# Editing a minibinder against a pyridoxamine 5'-phosphate oxidase N-terminal domain-containing protein

The target was a pyridoxamine 5'-phosphate oxidase N-terminal domain-containing protein.

Target sequence: MPKADTLSPGAVKLLQEPQLAHFTTLMTDSAPQTTPVWVDVEPDGSHVLINTADARLKMQNIERDPRVSVSVVDRGNDWRYALVRGTVVERRHDGADDHIDKMAQKYLGQERYPYHQPTERRVILRIKPDHVLERGV

Starting binder sequence: SRLERERAEFLRVKKIAEDSIADLAKKGVDPKIIQPMKDYVDELTNKKNNSNDPDEVALLTQKLRGLPWMMESEFGN

Here is the predicted structure of the unmutated complex.
């Protein structure tokens, strides 16, 4: 996988679409744990963004080891994809409630995310790429 | 026809969403969280039933597909 610290404009466009995304974190025994996620990206391609909540298994994993990967494939074209290996460099609570509403608009077409669990606190994971593979973008 | 294929795909995704909602209910997820999921499935189903535009039906399916994806992410692990 080539070294790169940003996504190209074509990969940014892919991640801005409501595409299927998988997020991999490392368990205590270094085993990979992969979950489906809603994905976003900073417009300059500098960070991949994932919205989650405190106390989730993926949060526990990144607190211990911030190395992660993100896979995004165009649902309508399996030759169009982006694979990102990187590091979670920030867990941001500021703006996280607004951001999950943005994700609900993107993926569900709902103005606000209505499925909050009791006592959850939203968080944005900012992922800095260090290796990126792009195809058909 | 393309409309028939898009309506069939909507129904396939609807079944997945309904099964996912039922699984969350069996896990004891708060009915106040479950009911809005059910209501949104019903809303999208009504819009699909009133549409003869295959592009619109495809968009409704895309929105519906977001629910089981979210449920797996937010309630699965």
């Amino acid at each position: 996988m080539p070294k790169a610290d940003t996504l190209s404009p074509g990969a940014v466009k892919l991640l801005q679409e409501p595409q299927l995304a998988h997020f991999t974190t490392l368990m205590t025994d270094s085993a990979p744990q992969t979950t489906p996620v809603w994905v976003d990206v900073e417009p300059d391609g500098s960070h991949v963004l994932i919205n989650t909540a405190d106390a989730r298994l993926k949060m526990q994993n990144i607190e211990r080891d911030p190395r992660v990967s993100v896979s995004v494939v165009d649902r309508g074209n399996d030759w169009r994809y982006a694979l990102v290996r990187g590091t979670v460099v920030e867990r941001r609570h500021d703006g996280a409630d607004d951001h999950i509403d943005k994700m609900a608009q993107k993926y569900l077409g709902q103005e606000r995310y209505p499925y909050h669990q009791p006592t959850e606190r939203r968080v944005i994971l900012r992922i800095k790429p260090d290796h990126v593979l792009e195809r058909g973008v | 026809s393309r409309l028939e294929r898009e309506r069939a795909e909507f129904l396939r995704v609807k079944k997945i969403a309904e099964d996912s909602i039922a699984d969350l209910a069996k896990k004891g997820v708060d009915p106040k969280i479950i009911q809005p999921m059910k209501d949104y499935v019903d809303e999208l189903t009504n819009k699909k039933n009133n549409s003869n535009d295959p592009d619109e039906v495809a968009l409704l399916t895309q929105k519906l597909r977001g629910l089981p994806w979210m449920m797996e992410s937010e309630f699965g692990n």

All structures and effects on binding were computed by a predictive model, and none was measured.

## Candidate 1: p.Tyr40Ile

The edit p.Tyr40Ile, in the binder's second helix, was predicted to impair binding severely. Tyr40 had rested against target Leu108 and Gln110 and formed a hydrogen bond to the Leu108 backbone. Isoleucine, shorter and without a hydroxyl, kept only the Gln110 contact. New hydrogen bonds appeared elsewhere, but binder Met37 and Leu67 lost touch with target Tyr115, suggesting that the tyrosine also helped seat its neighbours. The starting design remained the template, the best design so far and the basis for the next edit.

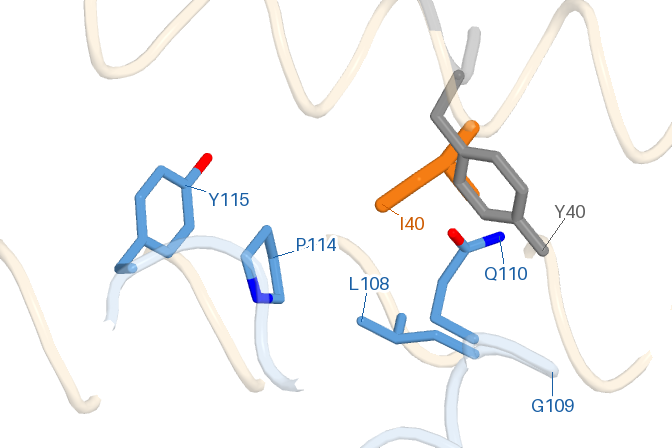
The edit p.Tyr40Ile, with the old side chain in gray, the new one in orange, and target residues including Leu108, Gln110 and Tyr115 in blue. Dashes in these pictures mark polar contacts in a single prediction; the text goes by what most predictions agree on, which may be fewer bonds.

## Candidate 2: p.Met37Trp

With p.Met37Trp in the second helix, the design was far less likely to bind, by the model. Met37 had lain against target Tyr115. The edited binder could not be placed reliably, so its contacts were unknown. A rigid indole may have been too bulky for a space that suited flexible methionine.

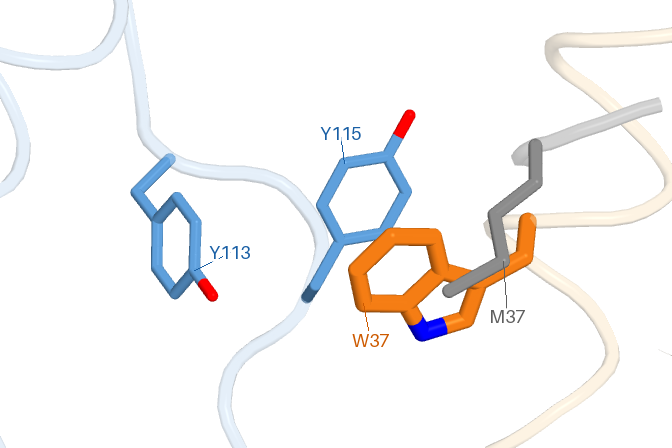
The edit p.Met37Trp beside target Tyr113 and Tyr115.

## Candidate 3: p.Ile33Val and p.Met37Asp

Together, the second-helix edits p.Ile33Val and p.Met37Asp were predicted to be strongly deleterious. Ile33 and Met37, a turn apart, had offered a nonpolar surface to target Tyr115. No dependable arrangement emerged for the new complex. Shrinking that surface and adding a charge plausibly made it a poor partner for the ring, although the edits could not be judged separately.

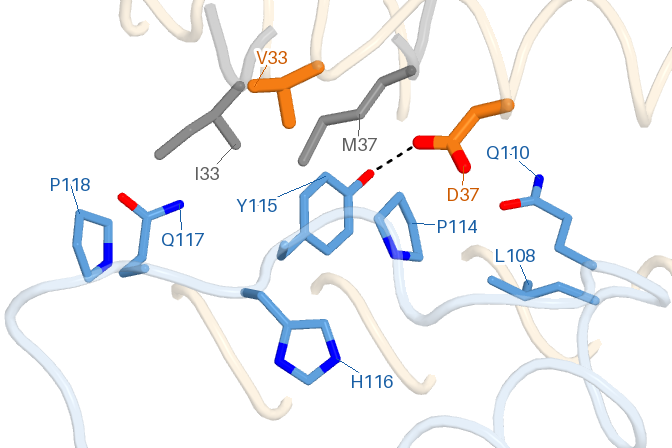
The edits p.Ile33Val and p.Met37Asp near target Pro114, Tyr115 and His116.

## Candidate 4: p.Glu74Phe

The candidate carrying p.Glu74Phe, in the third helix, was predicted to bind much more weakly. Glu74 had formed salt bridges with target Arg56 and Arg122 and a backbone hydrogen bond to Gln117, while lying near the like charge of Glu120. The new binding geometry was uncertain. Phenylalanine cannot pair with arginine as a carboxylate does, and that loss probably outweighed any relief from repulsion.

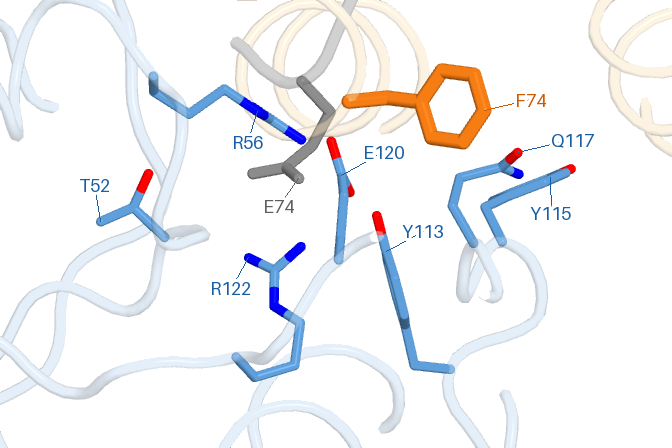
The edit p.Glu74Phe among target Arg56, Gln117, Glu120 and Arg122.

## Candidate 5: p.Met70Tyr

In the third helix, p.Met70Tyr was predicted to impair binding greatly. Met70 had nestled among target Trp38, Tyr113 and Tyr115, an aromatic environment well suited to a pliable chain with a polarizable sulfur. The model found no convincing placement for the variant, perhaps because another stiff ring could not fit among them.

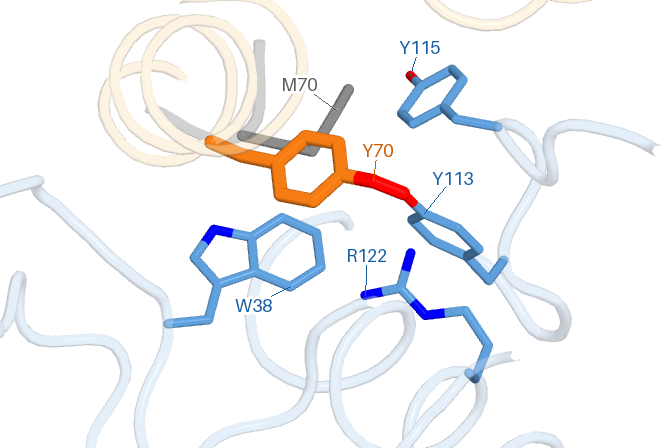
The edit p.Met70Tyr with target Trp38, Tyr113, Tyr115 and Arg122.

## Candidate 6: p.Trp69Phe and p.Met70Val

Combining p.Trp69Phe and p.Met70Val in the third helix made binding far less likely, by the model. Trp69 had covered target Leu20, while Met70 reached the target's aromatic cluster. Both replacements were smaller and may have left gaps, but the predicted complex was too uncertain to show this.

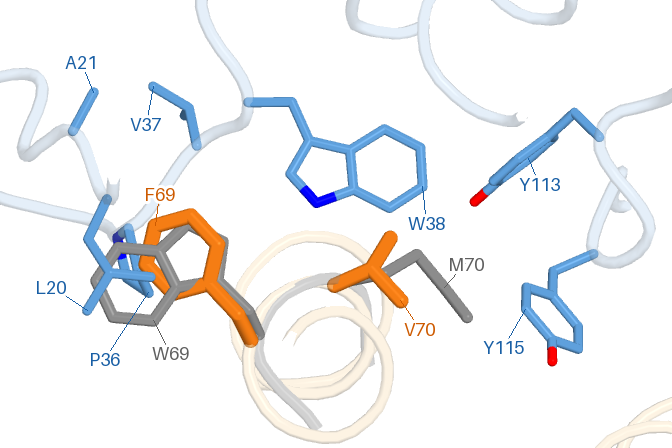
The edits p.Trp69Phe and p.Met70Val near target Leu20, Trp38, Tyr113 and Tyr115.

## Candidate 7: p.Leu67Phe and p.Met70Leu

A strongly deleterious effect was predicted for the third-helix pair p.Leu67Phe and p.Met70Leu. Leu67 had touched target Leu108 and shared Tyr115 with binder Met70. Although both positions stayed hydrophobic, the binder had no well-defined placement. Shape therefore seemed to matter at one or both sites.

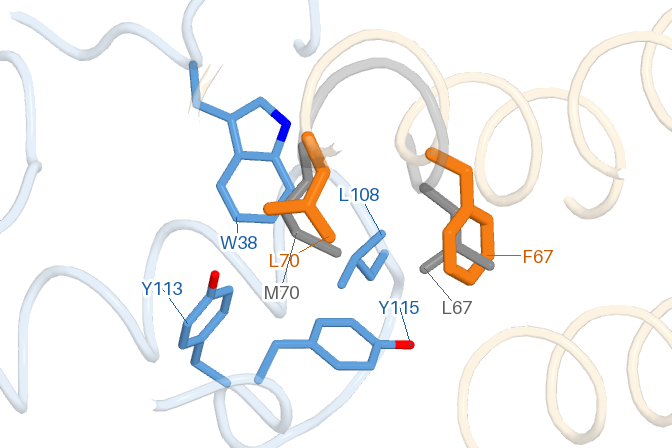
The edits p.Leu67Phe and p.Met70Leu with target Trp38, Leu108, Tyr113 and Tyr115.

## Candidate 8: p.Gln62Met and p.Met70Val

Much weaker binding was predicted when p.Gln62Met accompanied p.Met70Val in the third helix. Gln62 had leaned on target Pro18, and Met70 on the aromatic cluster; the new contacts could not be established. Every candidate lacking Met70 had fared badly, which cast suspicion on the valine without excluding an effect at position 62.

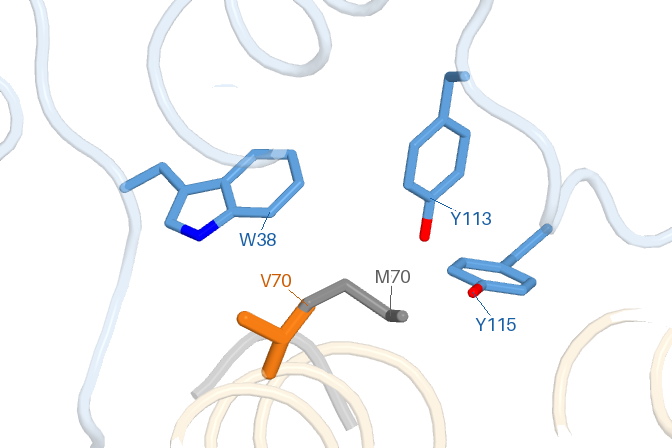
The edit p.Met70Val beside target Trp38, Tyr113 and Tyr115.

## Candidate 9: p.Glu74Asp and p.Phe75Asp

At the end of the third helix, p.Glu74Asp with p.Phe75Asp was predicted to impair binding severely. Glu74 had paired with target Arg56 and Arg122, and Phe75 had lain against Gln117. No trustworthy geometry resulted. A shorter reach, a missing ring and extra negative charge in the vicinity of target Glu120 were all possible causes. The template was still the starting design.

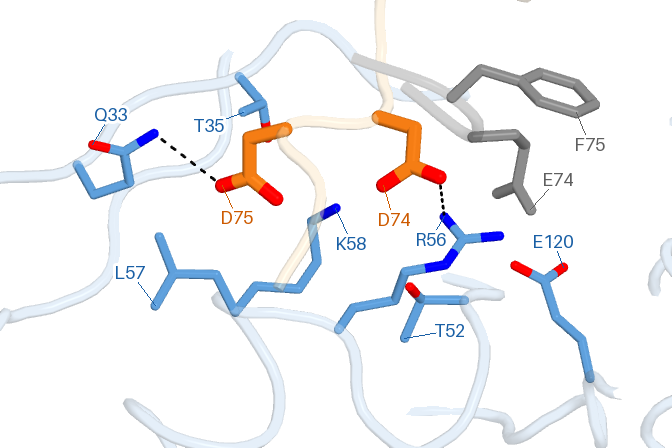
The edits p.Glu74Asp and p.Phe75Asp near target Arg56, Leu57, Lys58 and Glu120.

## Candidate 10: p.Lys63Arg

The third-helix edit p.Lys63Arg was predicted to improve binding. Arginine lay against target Leu108 and Gly109, just as lysine had. Elsewhere, binder Arg12 no longer sat close to the like charge of target Arg75. The broad guanidinium group may have covered the local surface better, though the contacts did not clearly explain the gain. This candidate became the template.

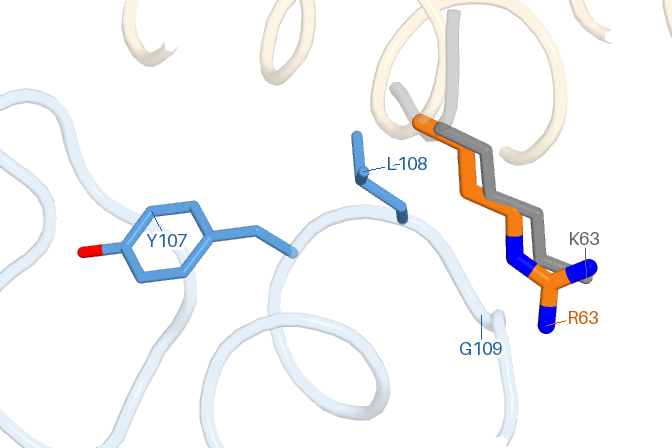
The edit p.Lys63Arg beside target Tyr107, Leu108 and Gly109.

## Candidate 11: p.Pro36Lys and p.Asn77His

With p.Pro36Lys in the second helix and p.Asn77His at the C-terminus, the binder was predicted to bind more tightly. Pro36 had touched target Tyr115. Lysine kept that contact, extended to Pro114 and formed a hydrogen bond with its backbone. Removing proline may also have steadied the helix.

His77, like the asparagine before it, only grazed target Gln33, Thr35 and Leu57, and binder Arg12 returned to the vicinity of target Arg75. The contacts pointed toward Lys36, but neither edit was tested alone. Both were carried into the template.

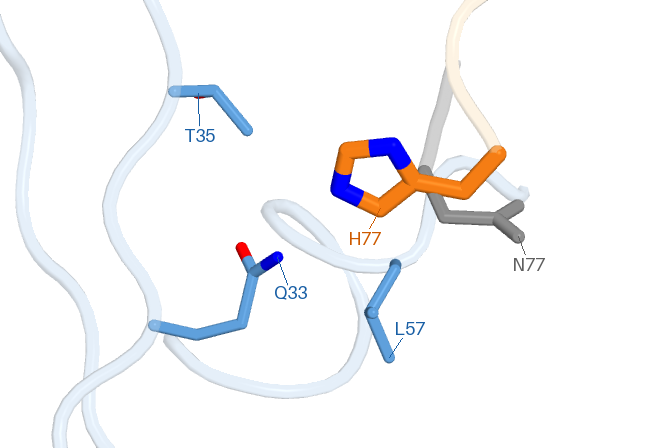
The edit p.Asn77His near target Gln33, Thr35 and Leu57.

## Candidate 12: p.Glu74Asp

On its own, p.Glu74Asp in the third helix was predicted to be deleterious. Aspartate preserved the salt bridges to target Arg56 and Arg122 and added hydrogen bonds to Arg56 and Tyr113, while binder Phe75 gained contact with target Tyr115. These contacts did not account for the decline. Possibly the shorter acid reached its partners only at some cost in geometry. The template kept Glu74.

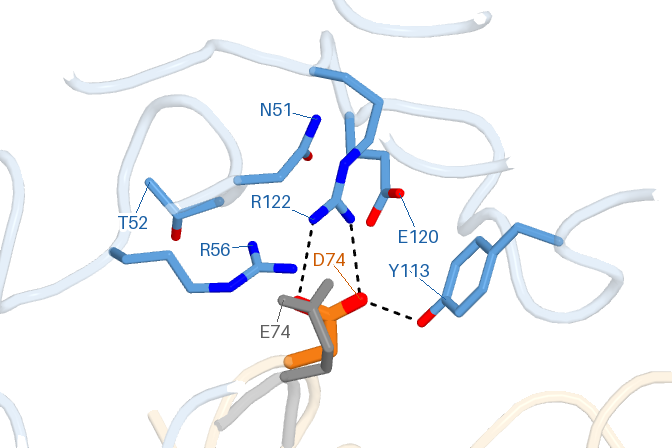
The edit p.Glu74Asp among target Arg56, Tyr113, Glu120 and Arg122.

## Candidate 13: p.Arg63Tyr and p.His77Asn

Pairing p.Arg63Tyr in the third helix with the terminal reversion p.His77Asn left the design less likely to bind, by the model. Tyrosine met target Leu108 and Gly109 as arginine had, whereas Asn77 lacked even the histidine's glancing contacts. Binder Leu67 gained contact with target Leu108, and binder Trp69 parted from target Arg75. Either edit could have been responsible, and neither was retained.

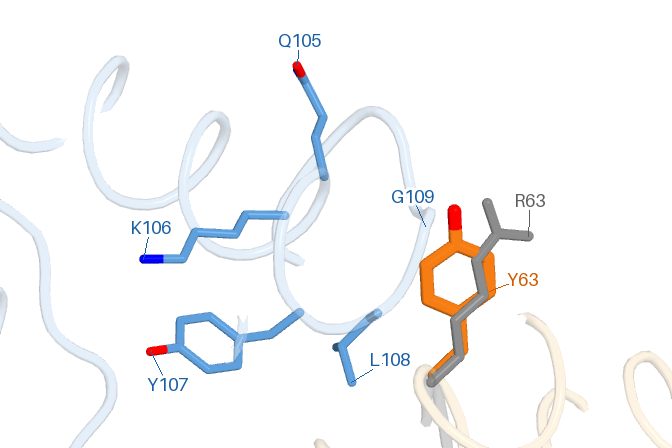
The edit p.Arg63Tyr alongside target residues Gln105 through Gly109.

## Candidate 14: p.Met37Leu

Weaker binding was predicted for p.Met37Leu in the second helix. Leucine maintained the contact with target Tyr115, binder Leu67 gained one with target Leu108, and binder Arg12 moved away from target Arg75. None of this explained the loss. Considered with the tryptophan and aspartate variants, it suggested that methionine's unbranched, nonpolar chain fitted the ring particularly well.

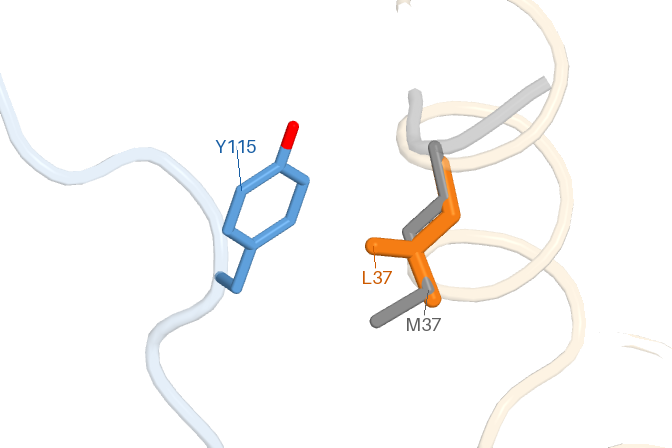
The edit p.Met37Leu beside target Tyr115.

## Candidate 15: p.Arg12Trp and p.Phe75Leu

The combination of p.Arg12Trp in the first helix and p.Phe75Leu in the third was predicted to be highly deleterious. Trp12 removed a like charge near target Arg75 but found no lasting contact. Leu75 merely brushed target Arg56 and Gln117, where phenylalanine had rested against Gln117, and binder Lys36 no longer lay against target Pro114. Looser packing was a plausible cause, although an effect of Trp12 could not be excluded.

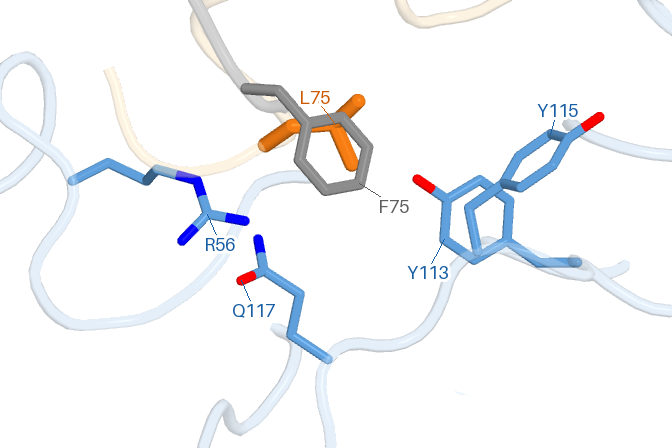
The edit p.Phe75Leu with target Arg56, Tyr113, Tyr115 and Gln117.

## Candidate 16: p.Gln62Ala

Binding was predicted to be impaired by p.Gln62Ala in the third helix. Alanine gave up the glutamine's contact with target Pro18 and only skimmed Tyr107. Binder Arg12 also drew away from target Arg75, without rescuing the candidate. A methyl group was probably too short to reach the proline.

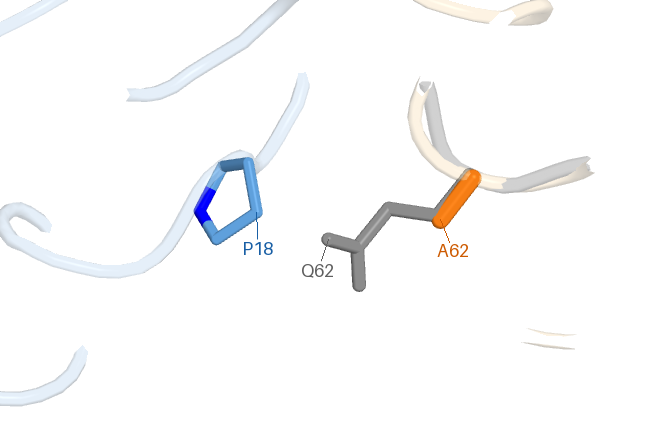
The edit p.Gln62Ala near target Pro18.

## Candidate 17: p.Asn49Asp

The second-helix edit p.Asn49Asp was predicted to be about neutral. Neither residue engaged the target consistently, so the added charge presumably lay too far away to matter. The template was unchanged.

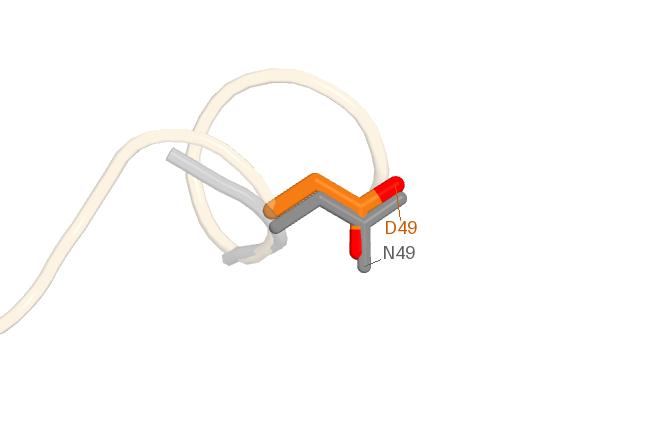
The edit p.Asn49Asp, with no target residue near enough to be drawn.

## Candidate 18: p.Lys36Met and p.Gln62Tyr

The candidate with p.Lys36Met in the second helix and p.Gln62Tyr in the third was predicted to bind far more weakly. Met36 touched target Tyr115 but lost the lysine's hydrogen bond and packing with Pro114. Tyr62 kept the contact with target Pro18 and gained hydrogen bonds to its backbone and to Gln19 and Arg75.

The binder also shifted, acquiring contacts through Glu43 and Trp69 while Ile33 and Met37 came away from target Tyr115. The new interactions apparently could not replace those around that ring, though the share of each edit was unresolved. Neither was adopted.

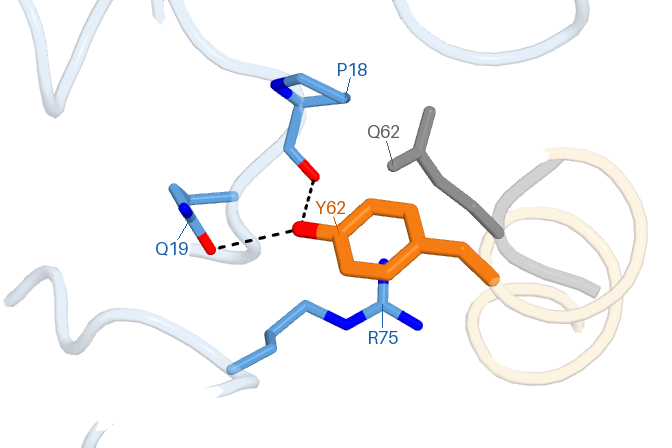
The edit p.Gln62Tyr with target Pro18, Gln19 and Arg75.

## The final design: p.Pro36Lys, p.Lys63Arg and p.Asn77His

Candidate 11 was the best design overall. By the model, it was far more likely to bind than the starting design, and its interface was predicted with confidence.

Final binder sequence: SRLERERAEFLRVKKIAEDSIADLAKKGVDPKIIQKMKDYVDELTNKKNNSNDPDEVALLTQRLRGLPWMMESEFGH

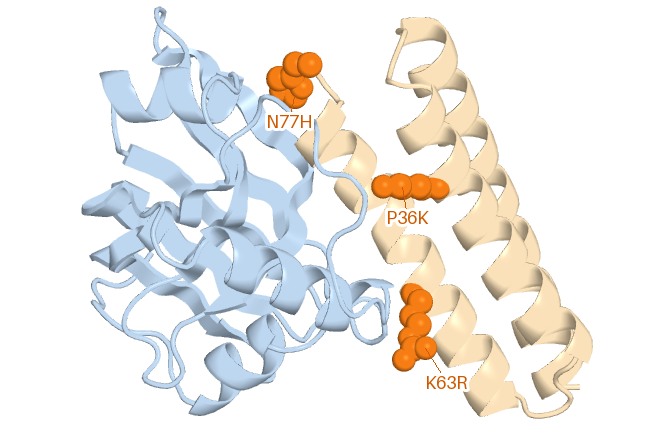
The whole final complex, with the target in pale blue, the binder in pale orange and the side chains that differ from the start as orange spheres.

## What the predictions favored against this target

The predictions favored a closely fitted nonpolar surface around the target's aromatic residues. Binder Met70 lay among target Trp38, Tyr113 and Tyr115, with binder Ile33, Met37 and Leu67 also meeting Tyr115. Flexible methionine was preferred at positions 37 and 70 over every alternative tried, although several were tested only in pairs.

Around this centre, the favored binder offered Tyr40 to the target Leu108 backbone, Arg63 to Leu108 and Gly109, Gln62 to Pro18, and the full reach of Glu74 to Arg56 and Arg122. Support for binder Lys36 at target Pro114, for the binder rings Trp69 and Phe75 at target Leu20 and Gln117, and for the terminal His77 came only from combined edits.

The predictions argued against bulky rings at binder positions 37 and 70, shorter side chains at 40, 62 and 74, and loss of the acid at 74. Neither extra hydrogen bonds nor separation of binder Arg12 from target Arg75 reliably signalled improvement, and candidates seen to lose packing around target Tyr115 were predicted to bind much more weakly despite gains elsewhere.